Interviewer: The target is an HPt domain-containing protein from Thiothrix.

Target sequence: MSQITASLDTLVARFGVEETIQLLEYSQPFVRQWEQQLRDALLSGDWESAAHCAHKAISSVRLYGSPRLEALLYQVRDGDNITVIQHDLFEEFTTVNNMIAAWVAEHKDAA

Starting nanobody, numbered sequentially along the chain: QVQLVESGGGLVQAGGTLKLSCAASGSTSGIILMAWYRQAPGKQRELVASITRDDSTRYADSVKGRFTISKDNAENTLYLRMNSLKPEDTAVYYCKAIQEARGDLHEYWGQGTQVTVSS

Backbone model:
Amino acid sequence: MSQITASLDTLVARFGVEETIQLLEYSQPFVRQWEQQLRDALLSGDWESAAHCAHKAISSVRLYGSPRLEALLYQVRDGDNITVIQHDLFEEFTTVNNMIAAWVAEHKDAA
Amino acid sequence: QVQLVESGGGLVQAGGTLKLSCAASGSTSGIILMAWYRQAPGKQRELVASITRDDSTRYADSVKGRFTISKDNAENTLYLRMNSLKPEDTAVYYCKAIQEARGDLHEYWGQGTQVTVSS
Repeated sequence: MSQITASLDTLVARFGVEETIQLLEYSQPFVRQWEQQLRDALLSGDWESAAHCAHKAISSVRLYGSPRLEALLYQVRDGDNITVIQHDLFEEFTTVNNMIAAWVAEHKDAA
Repeated sequence: QVQLVESGGGLVQAGGTLKLSCAASGSTSGIILMAWYRQAPGKQRELVASITRDDSTRYADSVKGRFTISKDNAENTLYLRMNSLKPEDTAVYYCKAIQEARGDLHEYWGQGTQVTVSS
């Protein structure tokens, strides 16, 4: 929670609010795309595809600054505890996506 | 790295039109956002307009409806078409690019082009 807020504050200090909104909005569809592909791969038991999707998702979610989501994605990439962590993984995607979307909505003006 | 070179500035009468260009060269893959900023004498640099790689645009309120940002992906060139220019638009206009590489963001700035709008 607080680490995502701190990461967003850092982006705003570097780029300002408007560019931070644009960077986050640009990233959201890619994060959702990799999340969906990862979900499909895990549901089908396609472990190799799941590791590939997790690897790609890590690069996309670094902008969000969630160490918990990244740690879960590393476990999928590395083949560690996959069946145990799937629920937590997709709960964390939901939490992080909701926080980013709420931040963007709160800071957008009618531009 | 990335080099940005602006052109198209000059002196124009109020109500006139200018088109600014910004050519990006070097290692340009991974540029995800380009923007125009401006700085008038004695003022802070301010965002004028920005465009993401997927063509989403934003404009400062002071230029909305008068300025249009666009890009040519094949040419790695950013444009700003400025219509209905006002003396208040007088500034040095800067091109900016944000490049993403391996999760890191890198900023690049051009050296600027002067726009002067006379009344």

Designer: Every structure and every effect on binding here comes from computation, not experiment.

Interviewer: Suppose the first step introduces S50Q/D54N/L105E. What happens to binding?

Designer: Predicted binding falls sharply, with no reliable pose, so the starting design remains the incumbent. Its CDR2 residues S50 and D54 respectively hydrogen-bond to target Q22 and rest against target Y26. In CDR3, L105 lies against target F15, where a charge may be unwelcome, though the replacements aren't separated.

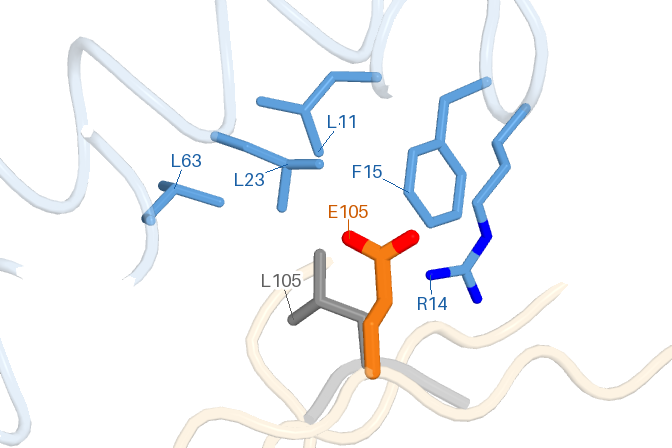
L105E overlaid on the earlier pose near target R14 and F15, with the old side chain gray, the new orange and target residues blue. These views use one predicted model apiece and draw its polar contacts as dashes; only those that persist from model to model count as bonds in the text.

Interviewer: Claim: T57Y/R58K/L105Y binds about as well as the incumbent. True or false?

Designer: False; it is predicted to bind far worse, and no convincing complex emerges. Binder R58 in CDR2 forms salt bridges with target E18 and E25. Lysine keeps the charge but may not bridge both, and the two tyrosines add considerable bulk.

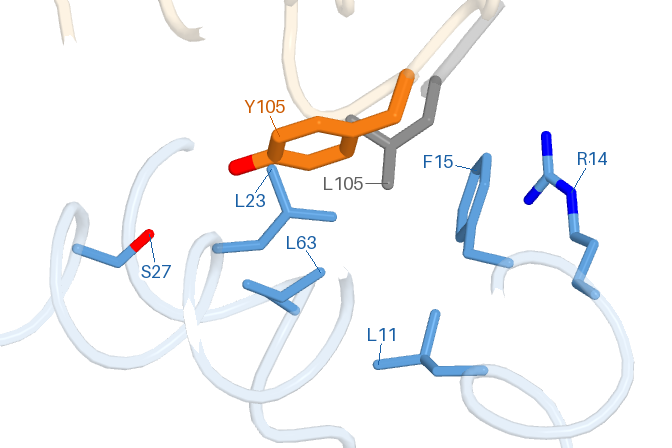
L105Y beside target R14, F15 and L63.

Interviewer: What would you expect from T52Y alone?

Designer: Expect much weaker binding, with no dependable pose. Binder T52 in CDR2 nestles against target Q22 and Y26, probably leaving too little room for an aromatic ring.

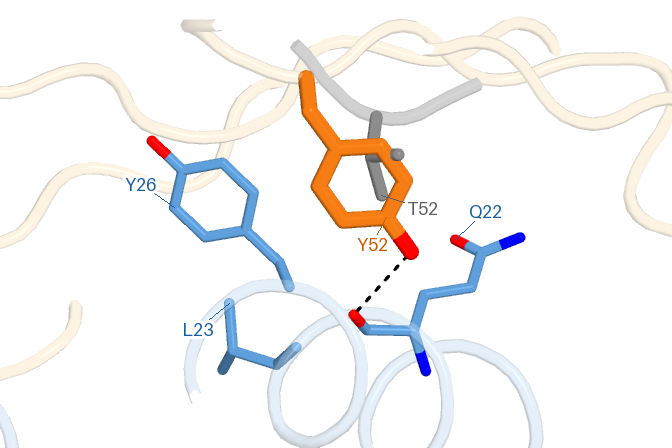
T52Y with target Q22, L23 and Y26.

Interviewer: What does L33T/L105V/E107R do?

Designer: Predicted binding drops steeply, and the placement becomes uncertain. Binder L33 in CDR1 contacts target E19, Q22 and L23, while CDR3's L105 and E107 meet target F15. Shortening both leucines may strip away nonpolar contact, but the charge reversal could contribute too.

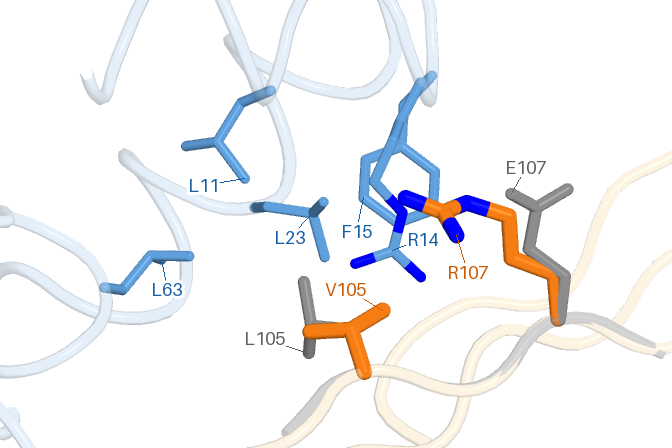
L105V/E107R overlaid on the earlier pose near target R14 and F15.

Interviewer: True or false: R53M/S56T/E107V matches the incumbent.

Designer: False; modelled binding is much poorer, without a trustworthy pose. Binder R53 in CDR2 lies against target Y26 and hydrogen-bonds to it, a bond methionine is ill suited to make. The other replacements, near target Q22 and F15, may also matter.

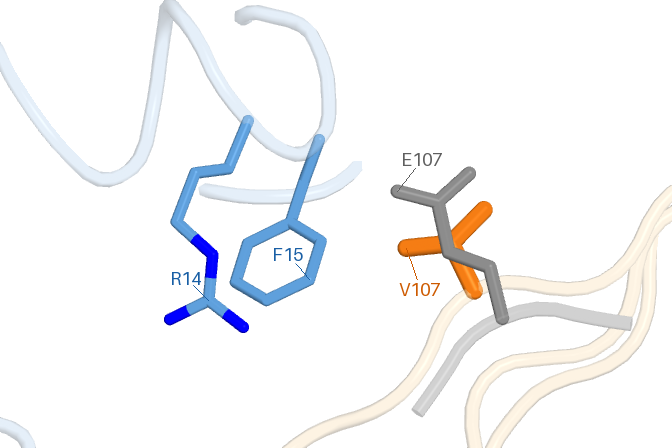
E107V near target R14 and F15.

Interviewer: And your expectation for D54N by itself?

Designer: Expect roughly unchanged binding, so the incumbent stays. Asparagine rests on target Y26 just as aspartate does, suggesting that this contact doesn't need the charge.

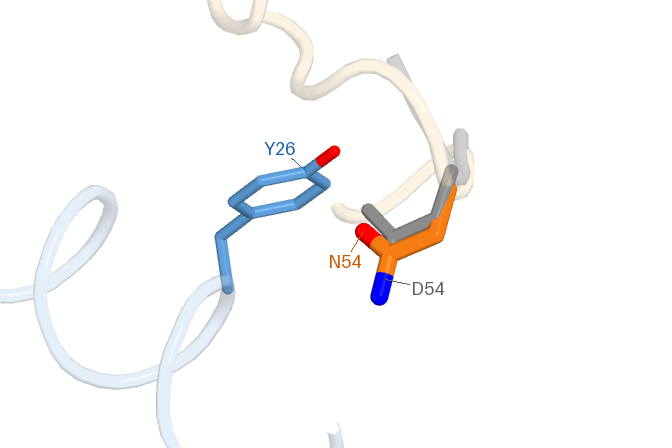
D54N beside target Y26.

Interviewer: What happens with D54E/K96L/G103L?

Designer: Computed binding falls a long way, and no reliable pose remains. Leucine cannot keep the salt bridge from binder K96 in CDR3 to target E19. Larger side chains near target Y26 and R62 are further suspects.

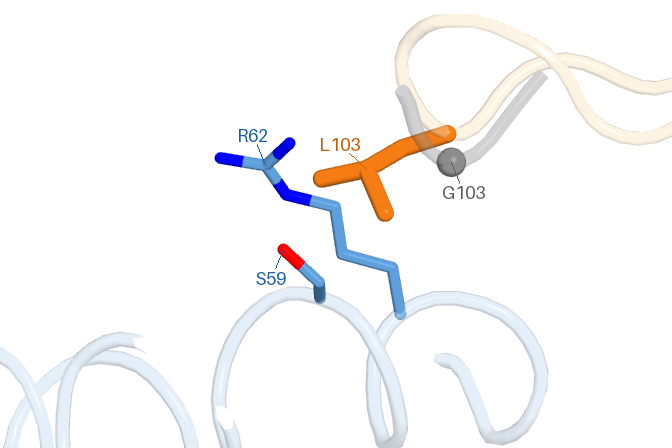
G103L overlaid on the earlier pose near target S59 and R62.

Interviewer: Claim: T57S makes no real difference.

Designer: False; it is predicted to bind better and becomes the incumbent. Threonine and serine at this CDR2 position both only graze target Q22, so the contacts don't explain the gain.

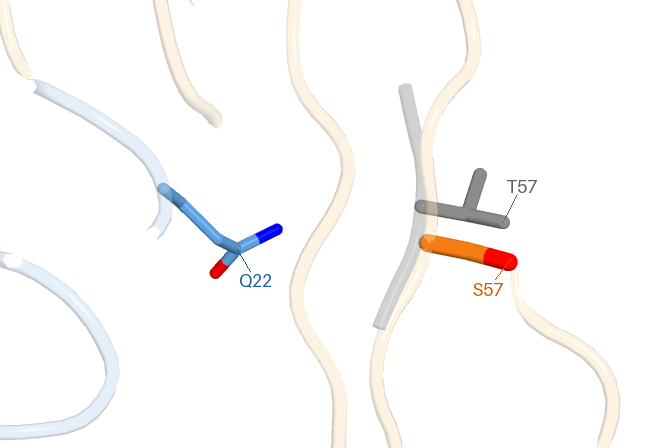
T57S near target Q22.

Interviewer: What would you expect from adding S56D/Q99E/E100S?

Designer: Expect stronger binding; all three carry forward. Binder position 56 goes from brushing target Q22 to a backbone hydrogen bond with it, while CDR3 positions 99 and 100 make no lasting contact. Binder R58 trades target E18 for E25, and binder L33 and L105 lose contact with target E19 and L63 respectively. The new bond may help, but no replacement is isolated.

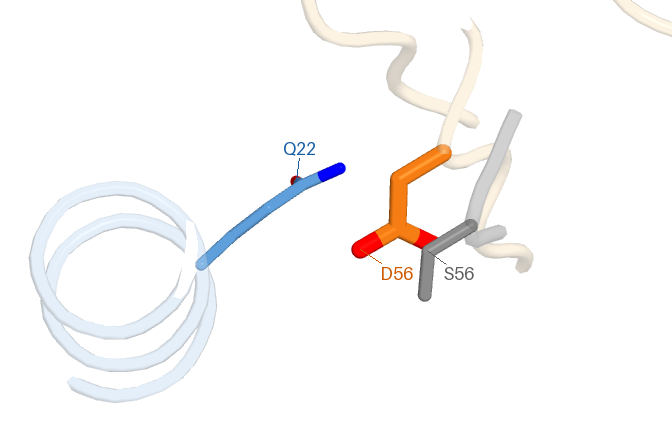
S56D beside target Q22.

Interviewer: What happens if S57T restores the threonine?

Designer: Predicted binding decreases, so serine stays. Neither residue steadily touches the target. Elsewhere, binder E107 gains a salt bridge to target R14, but binder T52 loses target Y26 and binder D56 nears the like-charged target E25. Position 57 may act indirectly, through the loop's shape.

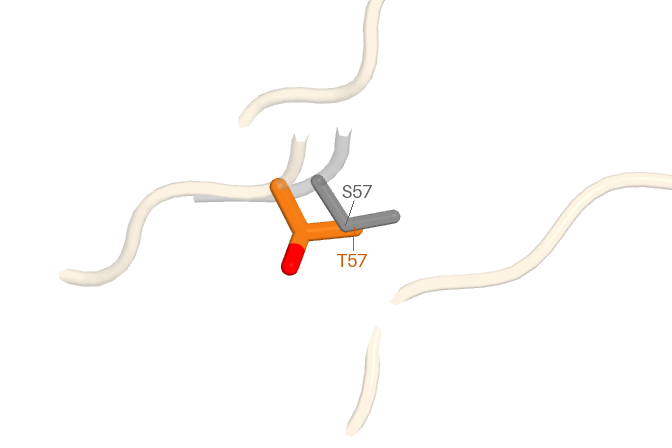
S57T, with no target residue close enough to draw.

Interviewer: True or false: T52A/H106E/E107P binds about like the incumbent.

Designer: False; modelled binding improves, making this the new incumbent. Binder A52 keeps target Q22 but gives up Y26, P107 takes over the contact with target F15, and position 106 still has no steady partner. Binder L33 and L105 regain target E19 and L63. A smaller residue at 52 and a stiffer CDR3 might seat the binder better, though the credit can't be divided.

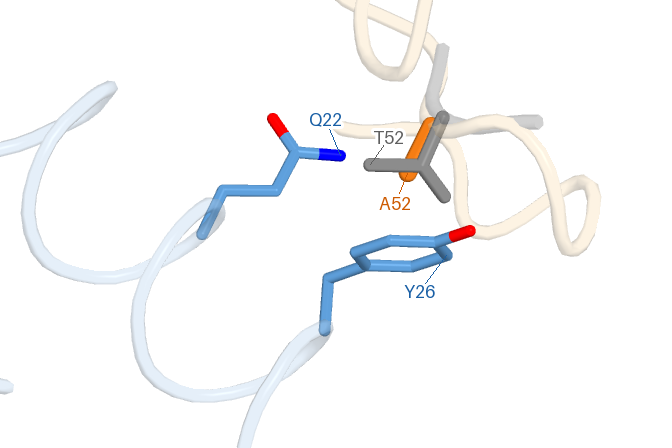
T52A with target Q22 and Y26.

Interviewer: What should we expect of L33G/R102N/D104W?

Designer: Expect far weaker binding and no credible pose. Glycine removes the side chain touching target E19, Q22 and L23. The other replacements could disturb CDR3, where binder R102 has a backbone hydrogen bond with target R62.

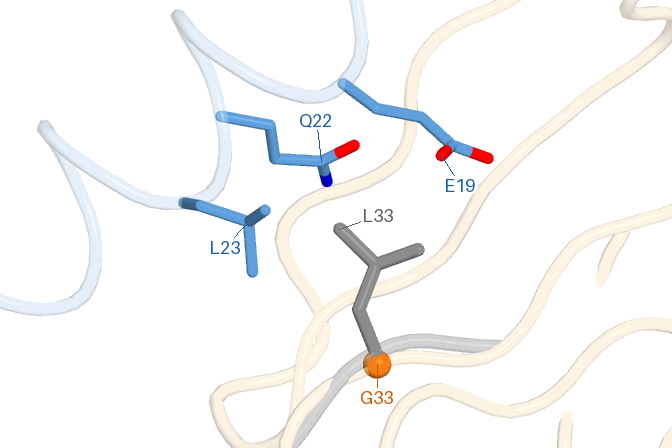
L33G overlaid on the earlier pose near target E19, Q22 and L23.

Interviewer: How does binding respond to A35P/G103S/P107S?

Designer: It is predicted to decrease, despite new contacts: P35 in CDR1 presses on target E19, and S103 hydrogen-bonds to target R62. However, S107 only skims target F15, binder R102 loses its bond to R62, and binder L105 leaves target L63. Those losses may outweigh the gains.

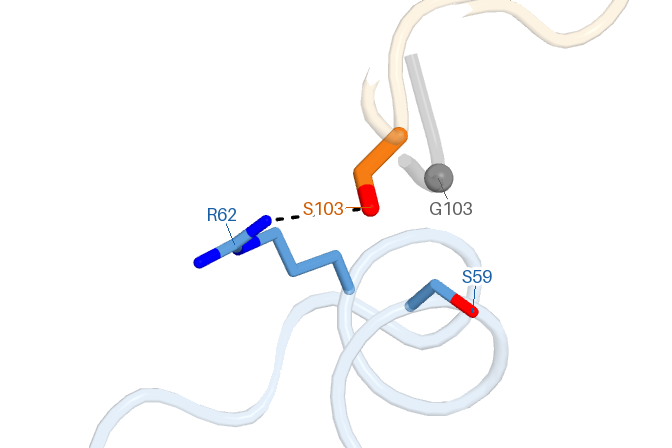
G103S beside target S59 and R62.

Interviewer: Claim: R53F/G103R/P107A is on a par with the incumbent.

Designer: False; computed binding is far worse, with no settled pose. Arginine at 103 would bring bulk and positive charge close to target R62. The other replacements alter residues lying on target Y26 and F15, so the cause is uncertain.

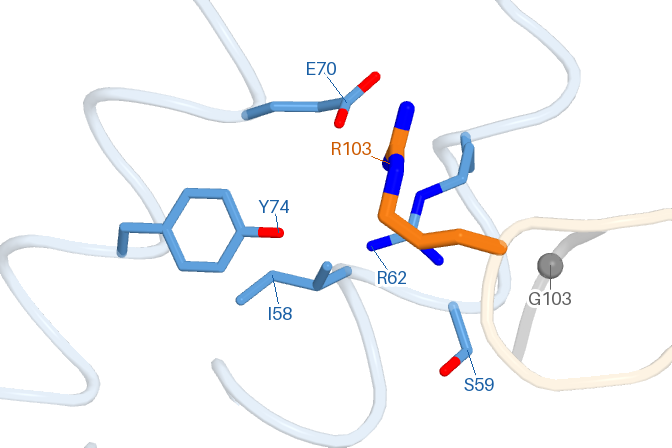
G103R overlaid on the earlier pose near target S59 and R62.

Interviewer: What would you expect with S50D/D54E/D56S?

Designer: Expect a large loss of binding, with no reliable placement. Binder S50 and D56 both hydrogen-bond to target Q22. Aspartate at 50 may fit poorly in this acidic neighborhood, but all three replacements could be involved.

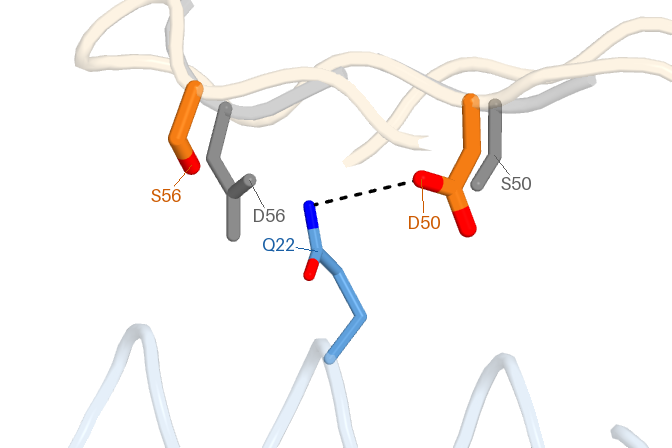
S50D/D56S around target Q22.

Interviewer: What does R53G/D56N/E106Y do to binding?

Designer: Predicted binding falls sharply. N56 keeps the backbone bond to target Q22 and Y106 makes no steady contact, but G53 hardly reaches target Y26. Binder A52 shifts from Q22 to Y26, and binder R102 loses its bond to target R62, although binder D104 gains a salt bridge to target R14. Losing arginine's cover over Y26 is one plausible cause.

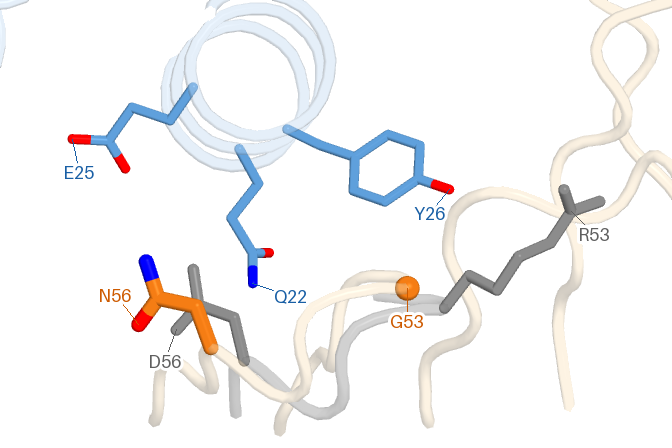
D56N/R53G with target Q22, E25 and Y26.

Interviewer: True or false: D54E alone leaves binding about equal.

Designer: False; it is predicted to bind worse. Glutamate doesn't hold aspartate's contact with target Y26, and binder L33 loses target E19. Since asparagine is tolerated here, length seems to matter more than charge.

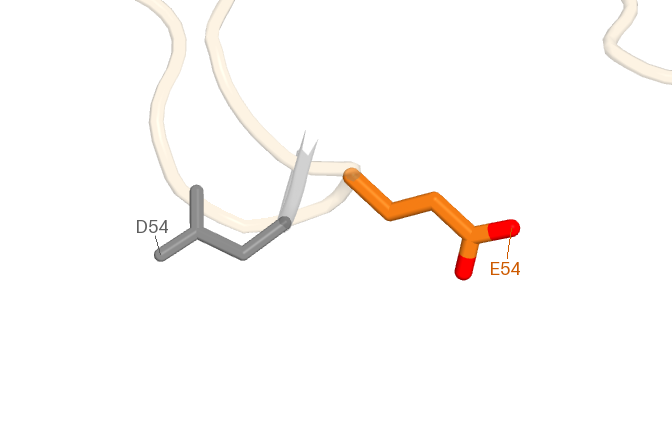
D54E with the old binder overlaid on the new pose and no target residue close enough to draw.

Interviewer: And what would you expect from A52L?

Designer: Expect much weaker binding, without a convincing pose. Alanine fits against target Q22, and leucine, like tyrosine earlier, probably overfills the space.

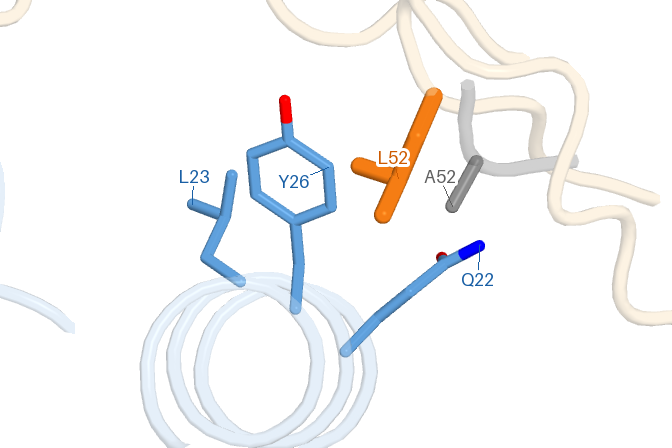
A52L with target Q22, L23 and Y26.

Interviewer: Which design comes out best overall?

Designer: The one carrying T52A/S56D/T57S/Q99E/E100S/H106E/E107P. It has a confidently modelled interface and is predicted to bind far better than the start.

Final sequence: QVQLVESGGGLVQAGGTLKLSCAASGSTSGIILMAWYRQAPGKQRELVASIARDDDSRYADSVKGRFTISKDNAENTLYLRMNSLKPEDTAVYYCKAIESARGDLEPYWGQGTQVTVSS

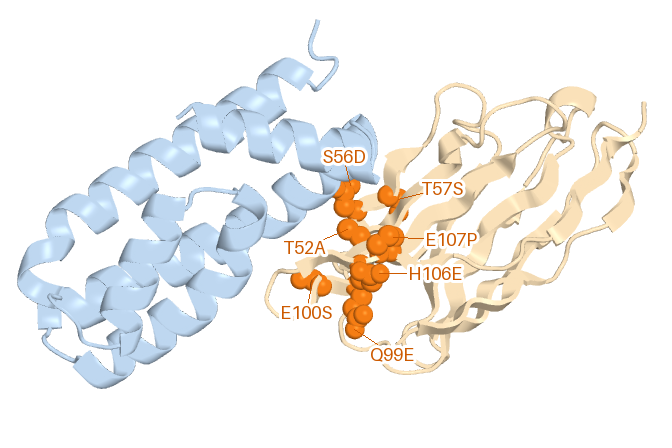
The final complex, target pale blue and binder pale orange, with side chains that differ from the start as orange spheres.

Interviewer: So what does this target want from a binder?

Designer: The predictions favor nonpolar cover for its helical face: binder I32, L33 and I98 on target L23, and I98, L105 and P107 on target F15. Around that, they favor matched polar partners, with binder K96 and framework Y37 at target E19, R58 at target E25, and S50 and the backbone of D56 at target Q22. Binder R53 and D54 lie against target Y26, while CDR3 makes backbone bonds with target R14 and R62.

The clearest preferences, from single replacements, are in CDR2: a small residue at 52, aspartate or asparagine at 54, and serine over threonine at 57. Avoid bulk at 52 and extra length at 54. Shrinking L33, removing K96's charge, or replacing R53, G103 or L105 also looks unfavorable, though that evidence comes only from combined replacements.